Side-chain replacements in a minibinder against a halobacterial phosphopantetheinyl transferase domain protein

The target is a 4'-phosphopantetheinyl transferase domain-containing protein from Halobacteria. The site consists mostly of strands, spanning target residues P41 to S51, E151 to D159 and Y164 to I174, along with D123, P124, loop residue A162 and helical K101.

Target sequence: MTMREEGTSDGDAGGNTADTVDSVTFTDAKPRTGLSSDSSPVVRHGIDLVSIERIASLLAEFGESFRDRAFTKSERAYCDRQGTPAQHYAARWAAKEAFCKTLDAASPAIPLDSVAVVRKRADPHLRLEPPATEAFGRMLARRNVSPETVELAVSLSHDKDAGYAIGSVTVFSIDSSLDE

Starting binder sequence: MIVEIKVKRKDGLLIYTIYMDGKEVSKQILKDYGVKMKDLANAIKDSVVKAFNGKAEVLKFEVKEDSLKLVFEVS

A model of the two together, with the target as the first chain:
Amino acid sequence: MTMREEGTSDGDAGGNTADTVDSVTFTDAKPRTGLSSDSSPVVRHGIDLVSIERIASLLAEFGESFRDRAFTKSERAYCDRQGTPAQHYAARWAAKEAFCKTLDAASPAIPLDSVAVVRKRADPHLRLEPPATEAFGRMLARRNVSPETVELAVSLSHDKDAGYAIGSVTVFSIDSSLDE
Amino acid sequence: MIVEIKVKRKDGLLIYTIYMDGKEVSKQILKDYGVKMKDLANAIKDSVVKAFNGKAEVLKFEVKEDSLKLVFEVS
């Protein structure tokens, strides 16, 4: 495996939030000037599937400690307002695990609360905080990818009756200097 | 560039494979939670199309009960 891209998917963006955060820009990642002739397109994928019942059990058993460990305050506020919070928590868990699966083998494990699902104009986006920003930025640097060329997209959904949630994350970069 | 994503359900598992210009670049095995392949295909397509920001065309969107195949052309 020369690239570590992983995860599985499903794309009913299940989250609804009043997020105003732009599409992910890696302002905390240290930019690298890719040599235009050396840069290659990068596609990395992560997908994850999660049992809604499993997440509901964790919520019931551990309450606030589970929420605090794995979710940001804004995520918890959104999920707890929903009529059935567990499926929304599960979808965010799956999305954030899907992001982790876009990291390579040299990347350290990151805490899930360093990755947040946020919404911009009804669309879900990922917001990275340290140490997720550092892990992601170092992976890009090892691959000679300029952070300003990177698109990071997420889809998340759930099916309460079937009992699963899906997260899918795509990382894509084409260095614009490749036009030379 | 051609990006192809296949998922196959077998023996309670999902085998998820990505090809880029015909070369396998990623393979992952996940537990199958009885996911509907259409739900999985839509999630994959949505994140891929969004990441390519208008530079991708969906060439194929095949969904069967136990498998899916998505093909994208990226300009």
């Amino acid at each position: 495996m020369t690239m570590r891209e992983e995860g599985t998917s499903d794309g009913d963006a299940g989250g609804n939030t009043a997020d105003t955060v732009d599409s992910v820009t890696f302002t905390d990642a240290k930019p690298r000037t890719g040599l235009s002739s050396d840069s290659s397109p990068v596609v990395r994928h992560g997908i994850d599937l999660v049992s809604i019942e499993r997440i509901a059990s964790l919520l019931a058993e551990f309450g606030e400690s589970f929420r605090d460990r794995a979710f940001t305050k804004s995520e918890r506020a959104y999920c707890d307002r929903q009529g059935t919070p567990a499926q929304h928590y599960a979808a965010r868990w799956a999305a954030k695990e899907a992001f982790c699966k876009t990291l390579d083998a040299a990347s350290p494990a990151i805490p899930l609360d360093s990755v947040a699902v946020v919404r911009k104009r009804a669309d879900p986006h990922l917001r990275l905080e340290p140490p997720a920003t550092e892990a992601f930025g170092r992976m890009l640097a090892r691959r000679n990818v300029s952070p300003e060329t990177v698109e990071l997209a997420v889809s998340l959904s759930h099916d309460k009756d079937a009992g699963y949630a899906i997260g899918s994350v795509t990382v894509f970069s084409i260095d614009s200097s490749l036009d030379e | 560039m051609i990006v192809e994503i296949k998922v196959k359900r077998k023996d309670g598992l999902l085998i998820y494979t990505i090809y880029m210009d015909g070369k396998e670049v990623s393979k992952q095995i996940l537990k199958d939670y009885g996911v509907k392949m259409k739900d999985l295909a839509n999630a994959i397509k949505d994140s891929v199309v969004k990441a390519f920001n208008g530079k991708a065309e969906v060439l194929k969107f095949e969904v069967k009960e136990d498998s899916l195949k998505l093909v994208f052309e990226v300009s």

The 75-residue binder meets this surface with several strands, a loop and a helix. Each trial modifies the working design, meaning the best design so far, and is compared with it. Replacements always refer to binder residues. All structures and effects are computed, and none is measured by experiment.

Trial 1 makes A51N in the binder's helix, where alanine rests against target T170. Binding is predicted to get worse. The variant cannot be placed reliably on the target, so its contacts are unknown, but a larger, polar amide may fit poorly where a methyl group sat.

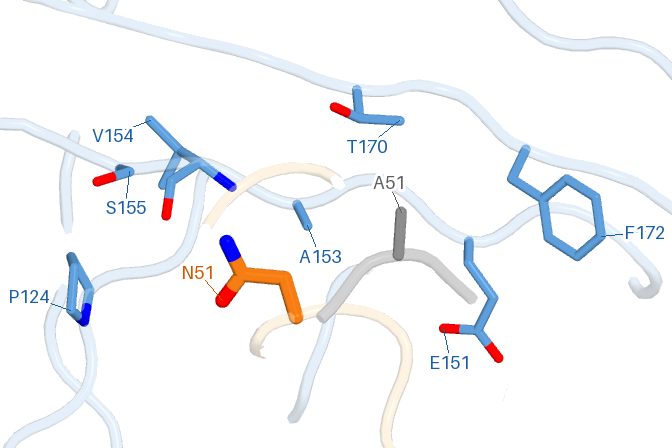
A51N laid onto the earlier pose near target A153, T170 and F172, with the old side chain gray, the new one orange and target residues blue. Only one of the repeated predictions is pictured each time, with dashes for its possible hydrogen bonds; the description keeps to bonds found in a majority of the models.

Trial 2 combines L40N+I44L+S47Q along the helix. Binder L40 grazes target I166, I44 lies against target H45, and S47 contacts target V154 and S168 while hydrogen bonding to S168 and T170. The combination sharply diminishes predicted affinity. No dependable pose emerges. Crowding by glutamine or lost nonpolar contact could contribute, but the three effects cannot be separated.

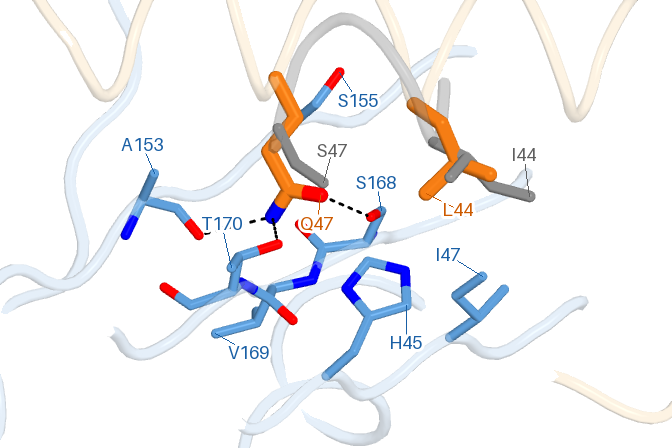
S47Q and I44L beside target H45, I47, S168 and T170.

Trial 3 makes K36E in the loop, where lysine forms a salt bridge with target D159 and a backbone hydrogen bond with target Y164. Relative to the working design, predicted complex formation is essentially unaffected. The pose shifts and the salt bridge disappears, while the backbone bond survives. Tolerance of a charge reversal suggests that this salt bridge contributes little.

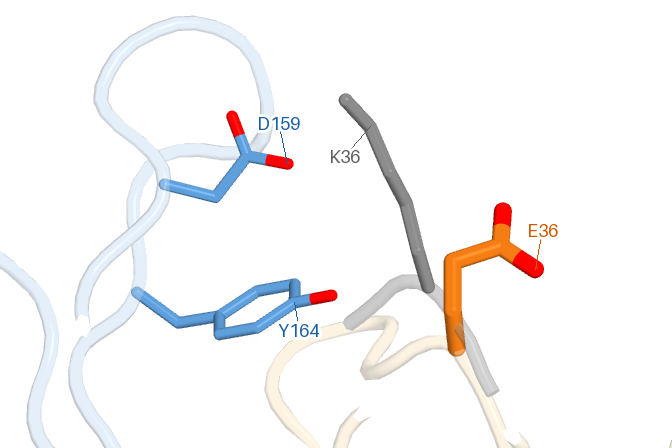
K36E with target D159 and Y164.

Trial 4 makes V35L at a loop position nestled against target L49, Y164 and I166. The likely result is worse binding. The model finds no trustworthy placement. Leucine is also nonpolar but reaches farther, so this patch may be sensitive to size and shape.

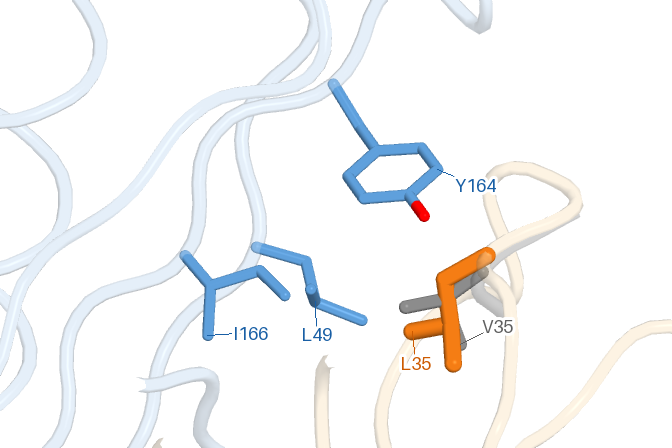
V35L laid onto the earlier pose, with target L49, Y164 and I166.

Trial 5 makes A43L in the helix, where alanine lightly brushes target S155, I166 and S168. Here, predicted binding gets much worse. The variant's position is uncertain. The helix probably runs too close to the target strands to admit leucine, so light contact need not mean spare room.

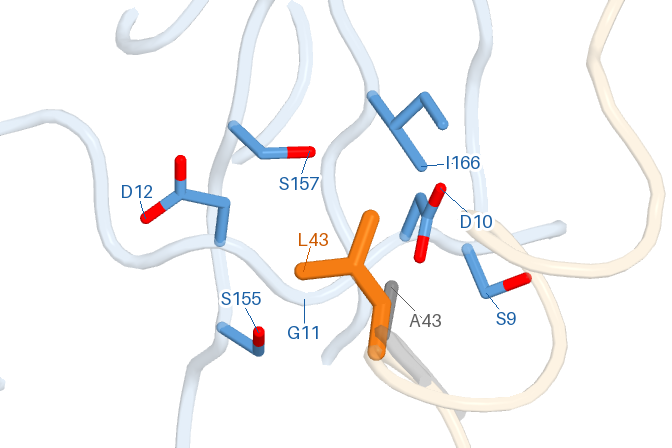
A43L laid onto the earlier pose, near target S155, S157 and I166.

Trial 6 makes L14D on the second strand, where leucine has only marginal contact with target L49. The replacement seems to diminish affinity in the model. No reliable complex results. A carboxylate may be costly beside a nonpolar neighbor, and aspartate could also destabilize the binder's strand.

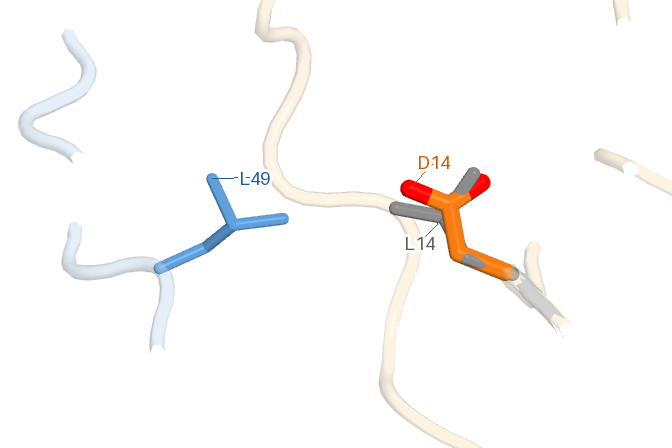
L14D laid onto the earlier pose, next to target L49.

Trial 7 makes S47T, replacing the helix serine that touches target V154 and hydrogen bonds to target S168 and T170. Relative to the working design, complex formation is predicted to be about equally favorable. Threonine keeps both bonds, adds one to target H45 and gains contact with target A153 and S155, while binder V48 loses its backbone bond to T170. The retained hydroxyl probably explains the tolerance.

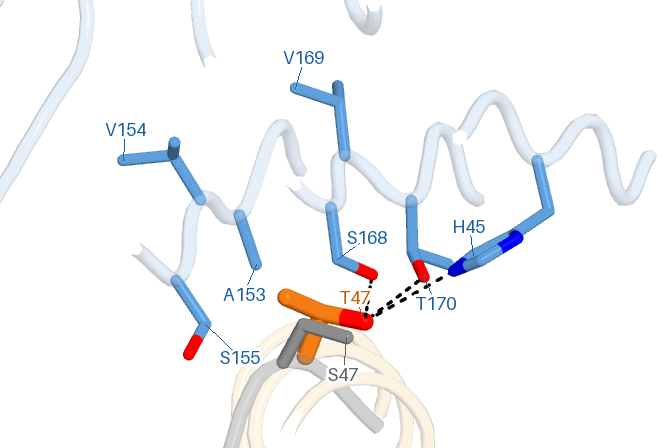
S47T among target H45, A153, V154, S155, S168 and T170.

Trial 8 makes A51Q, again at the alanine facing target T170. In short, much worse binding is expected. The variant has no well-supported pose. Both amides tried here are unfavorable, the longer one more so, which is consistent with limited space.

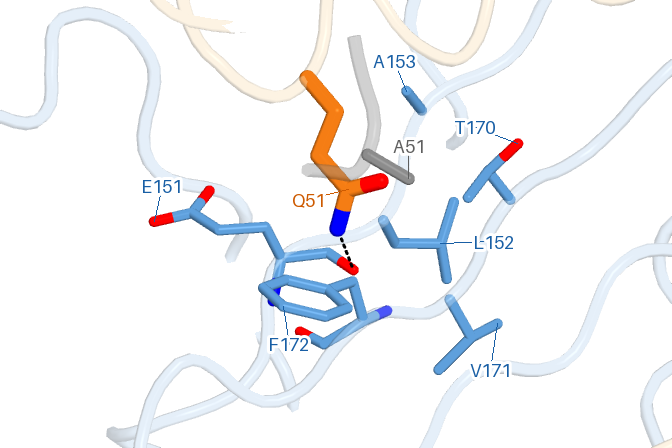
A51Q near target E151, A153, T170 and F172.

Trial 9 makes F52M in the helix, where phenylalanine lies against target V43 and F172. Predicted binding gets much better, and the variant becomes the working design. The pose shifts, methionine holds no consistent target contact, and binder I18 and L30 lose their contacts with target H45 and I47, respectively. These contacts do not explain the gain, although a flexible side chain might let the binder settle more favorably.

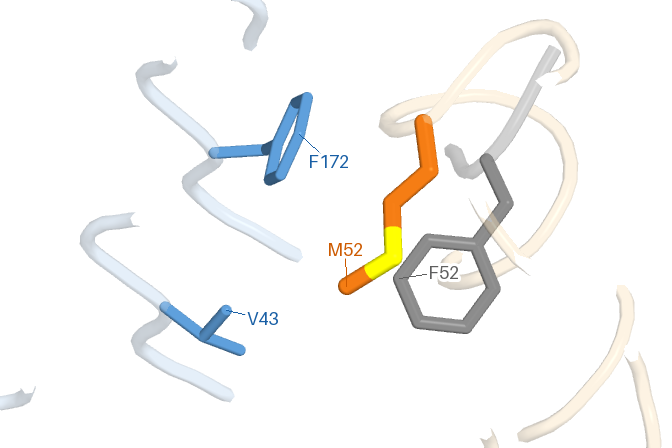
F52M with target V43 and F172.

Trial 10 combines M20L+Q28D+L30V on the second and third strands, where none of the old residues keeps a steady target contact in the working design. The set enhances predicted affinity and is carried forward. In a shifted pose, L20 meets target V43, D28 forms a salt bridge with target K101, and V30 skims target I47, D48, L49 and K101. Binder V3, L14 and I18 also gain contact with target V43, L49 and H45, respectively. Charge pairing and broader nonpolar contact are plausible causes, but no single replacement can be credited.

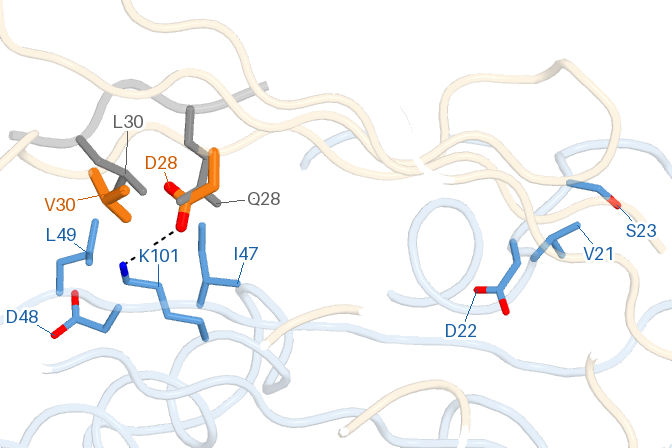
Q28D and L30V near target I47, D48, L49 and K101.

Trial 11 makes K36F, replacing the loop lysine that pairs with target D159 and bonds through its backbone to target Y164. Relative to the working design, the model favors complex formation, and the replacement is kept. The backbone bond persists, but the salt bridge is lost, as is the contact of binder V3 with target V43. Phenylalanine gains no clear contact that would explain the improvement. As with K36E, the positive charge appears dispensable.

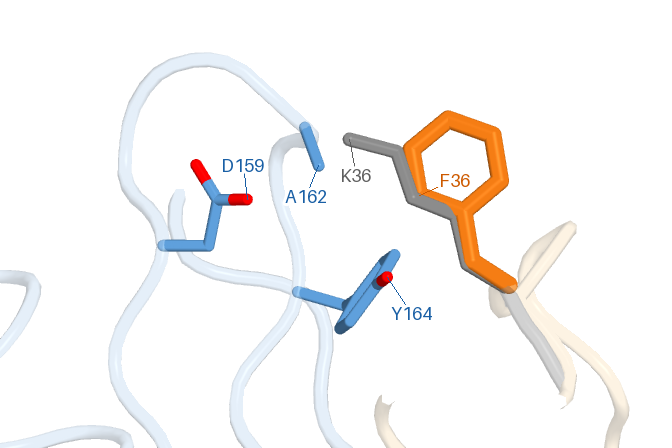
K36F with target D159, A162 and Y164.

Trial 12 makes I18L on the second strand, where isoleucine sits against target H45. Better binding is the predicted result, and the variant becomes the working design. Leucine itself only grazes H45, but binder V3 regains target V43, D28 adds close contact with target K101, and L40 reaches target I166. The benefit may therefore be indirect, with the different branching letting other residues seat more closely.

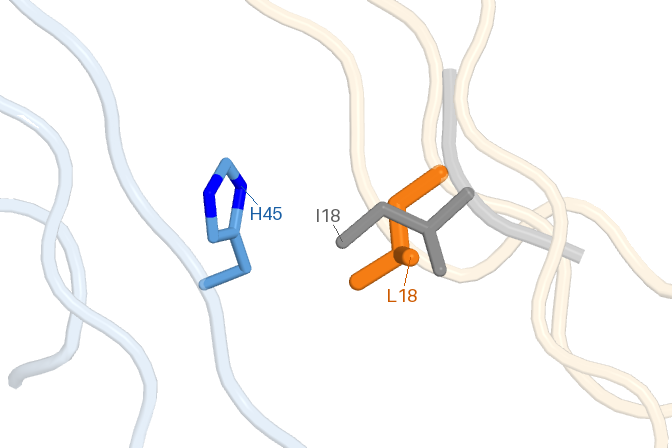
I18L beside target H45.

Trial 13 makes Y16L on the same strand, where tyrosine hydrogen bonds to target H45 and lies against both H45 and I47. In this case, predicted binding gets much worse. Leucine makes no lasting contact, the pose moves, and binder V3, L14 and D28 lose their close contacts with target V43, L49 and K101. A ring capable of hydrogen bonding probably helps hold the binder's sheet in position.

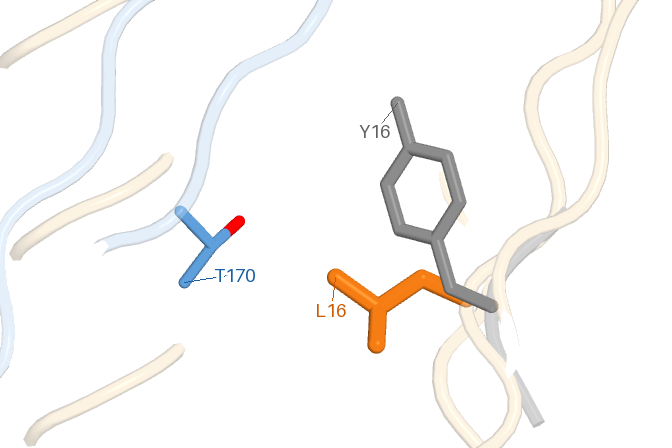
Y16L with the old binder laid onto the new pose, showing target T170.

Trial 14 makes K50Y in the helix. In the working design, this lysine forms a salt bridge with target D123, hydrogen bonds to the backbone of target P124 and V154, and touches target A153. The replacement seems to leave computed affinity intact. Tyrosine gives up the polar interactions and rests against target H125 and A153, which may compensate. The working design retains lysine.

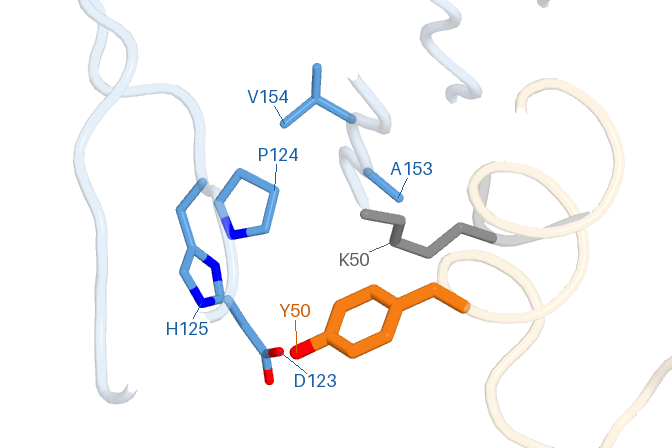
K50Y near target D123, P124, H125, A153 and V154.

Trial 15 makes S47W at the helix serine that contacts target V154 and hydrogen bonds to target S168 and T170. Relative to the working design, complex formation is predicted to be strongly disfavored. No credible placement is found. Tryptophan lacks the hydroxyl and is probably far too bulky, a reading consistent with the tolerated threonine and the unfavorable combination containing glutamine.

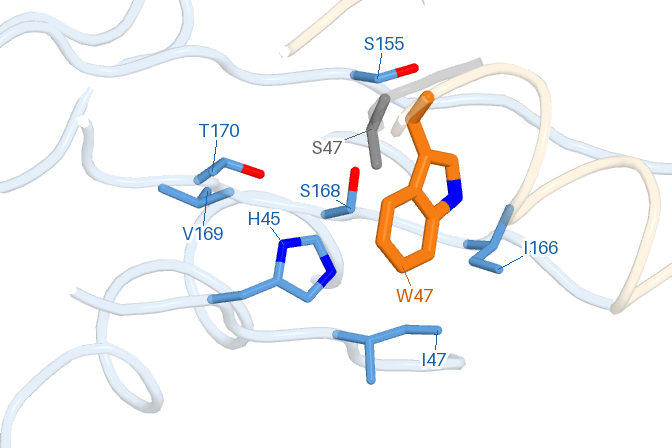
S47W among target H45, I47, S155, I166, S168 and T170.

Trial 16 makes Y33V in the loop, where tyrosine covers target L49, V50 and S51. The expectation is little change in binding, and tyrosine stays. Valine keeps L49 and V50 and trades S51 for target Y164, suggesting that an aromatic ring is unnecessary here.

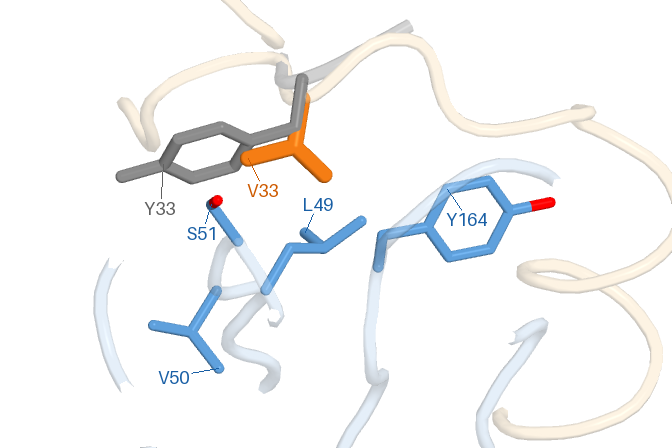
Y33V with the old binder laid onto the new pose, showing target L49, V50, S51 and Y164.

Trial 17 combines Y16H+I29V+Y33Q. Binder Y16 hydrogen bonds to target H45 and touches H45 and I47, I29 has no persistent target contact, and Y33 lies over target L49, V50 and S51. Predicted binding stays about where it was, and the set is not adopted. H16 and Q33 reproduce the tyrosines' contacts, and V29 remains unengaged. Binder V30 gains contact with target I47, while S47 loses its backbone bond to target T170 and K55 leaves target F172. Histidine may preserve the polar ring that leucine could not supply, though offsetting effects cannot be excluded.

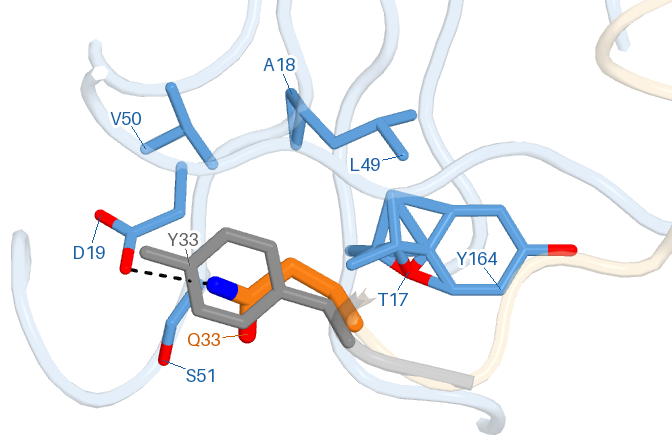
Y33Q with the old binder laid onto the new pose, showing target L49, V50, S51 and Y164.

The best design overall comes from trial 12 and carries I18L+M20L+Q28D+L30V+K36F+F52M. It is predicted to bind far better than the starting design, and its interface is modelled with confidence. In this complex, binder M52 does contact target V43 and F172.

Final binder sequence: MIVEIKVKRKDGLLIYTLYLDGKEVSKDIVKDYGVFMKDLANAIKDSVVKAMNGKAEVLKFEVKEDSLKLVFEVS

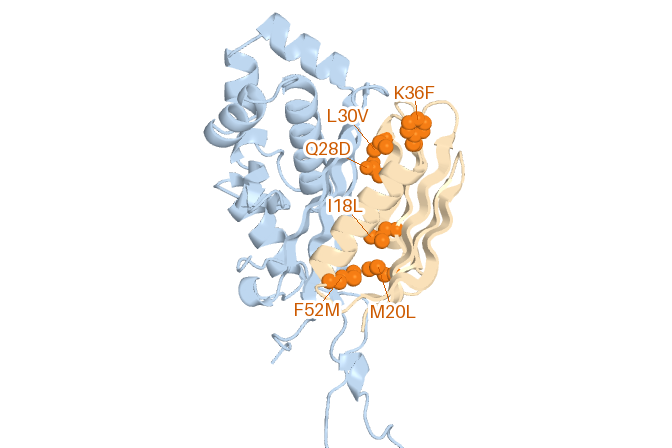
The whole final complex, with the target pale blue, the binder pale orange and side chains that differ from the start as orange spheres.

Against this target, the predictions favor a binder helix with small side chains facing the target strands: alanine at 43 and 51, and serine or threonine at 47 to hydrogen bond with target S168 and T170. Methionine is preferred to phenylalanine at 52, near target V43 and F172. On the binder's sheet, they favor a hydrogen-bonding ring at 16 against target H45 and I47, and leucine at 14 and 18. L20, V30 and an aspartate at 28 that pairs with target K101 are supported as a group.

In the binder's loop, the predictions favor valine at 35 against target L49, Y164 and I166, and phenylalanine at 36, whose backbone bonds to Y164. Positions 33 and 50 are more permissive, and the salt bridges to target D159 and D123 appear optional. The changes to avoid are bulk at binder positions 43 and 47, amides at 51, aspartate at 14, and leucine at 16 or 35.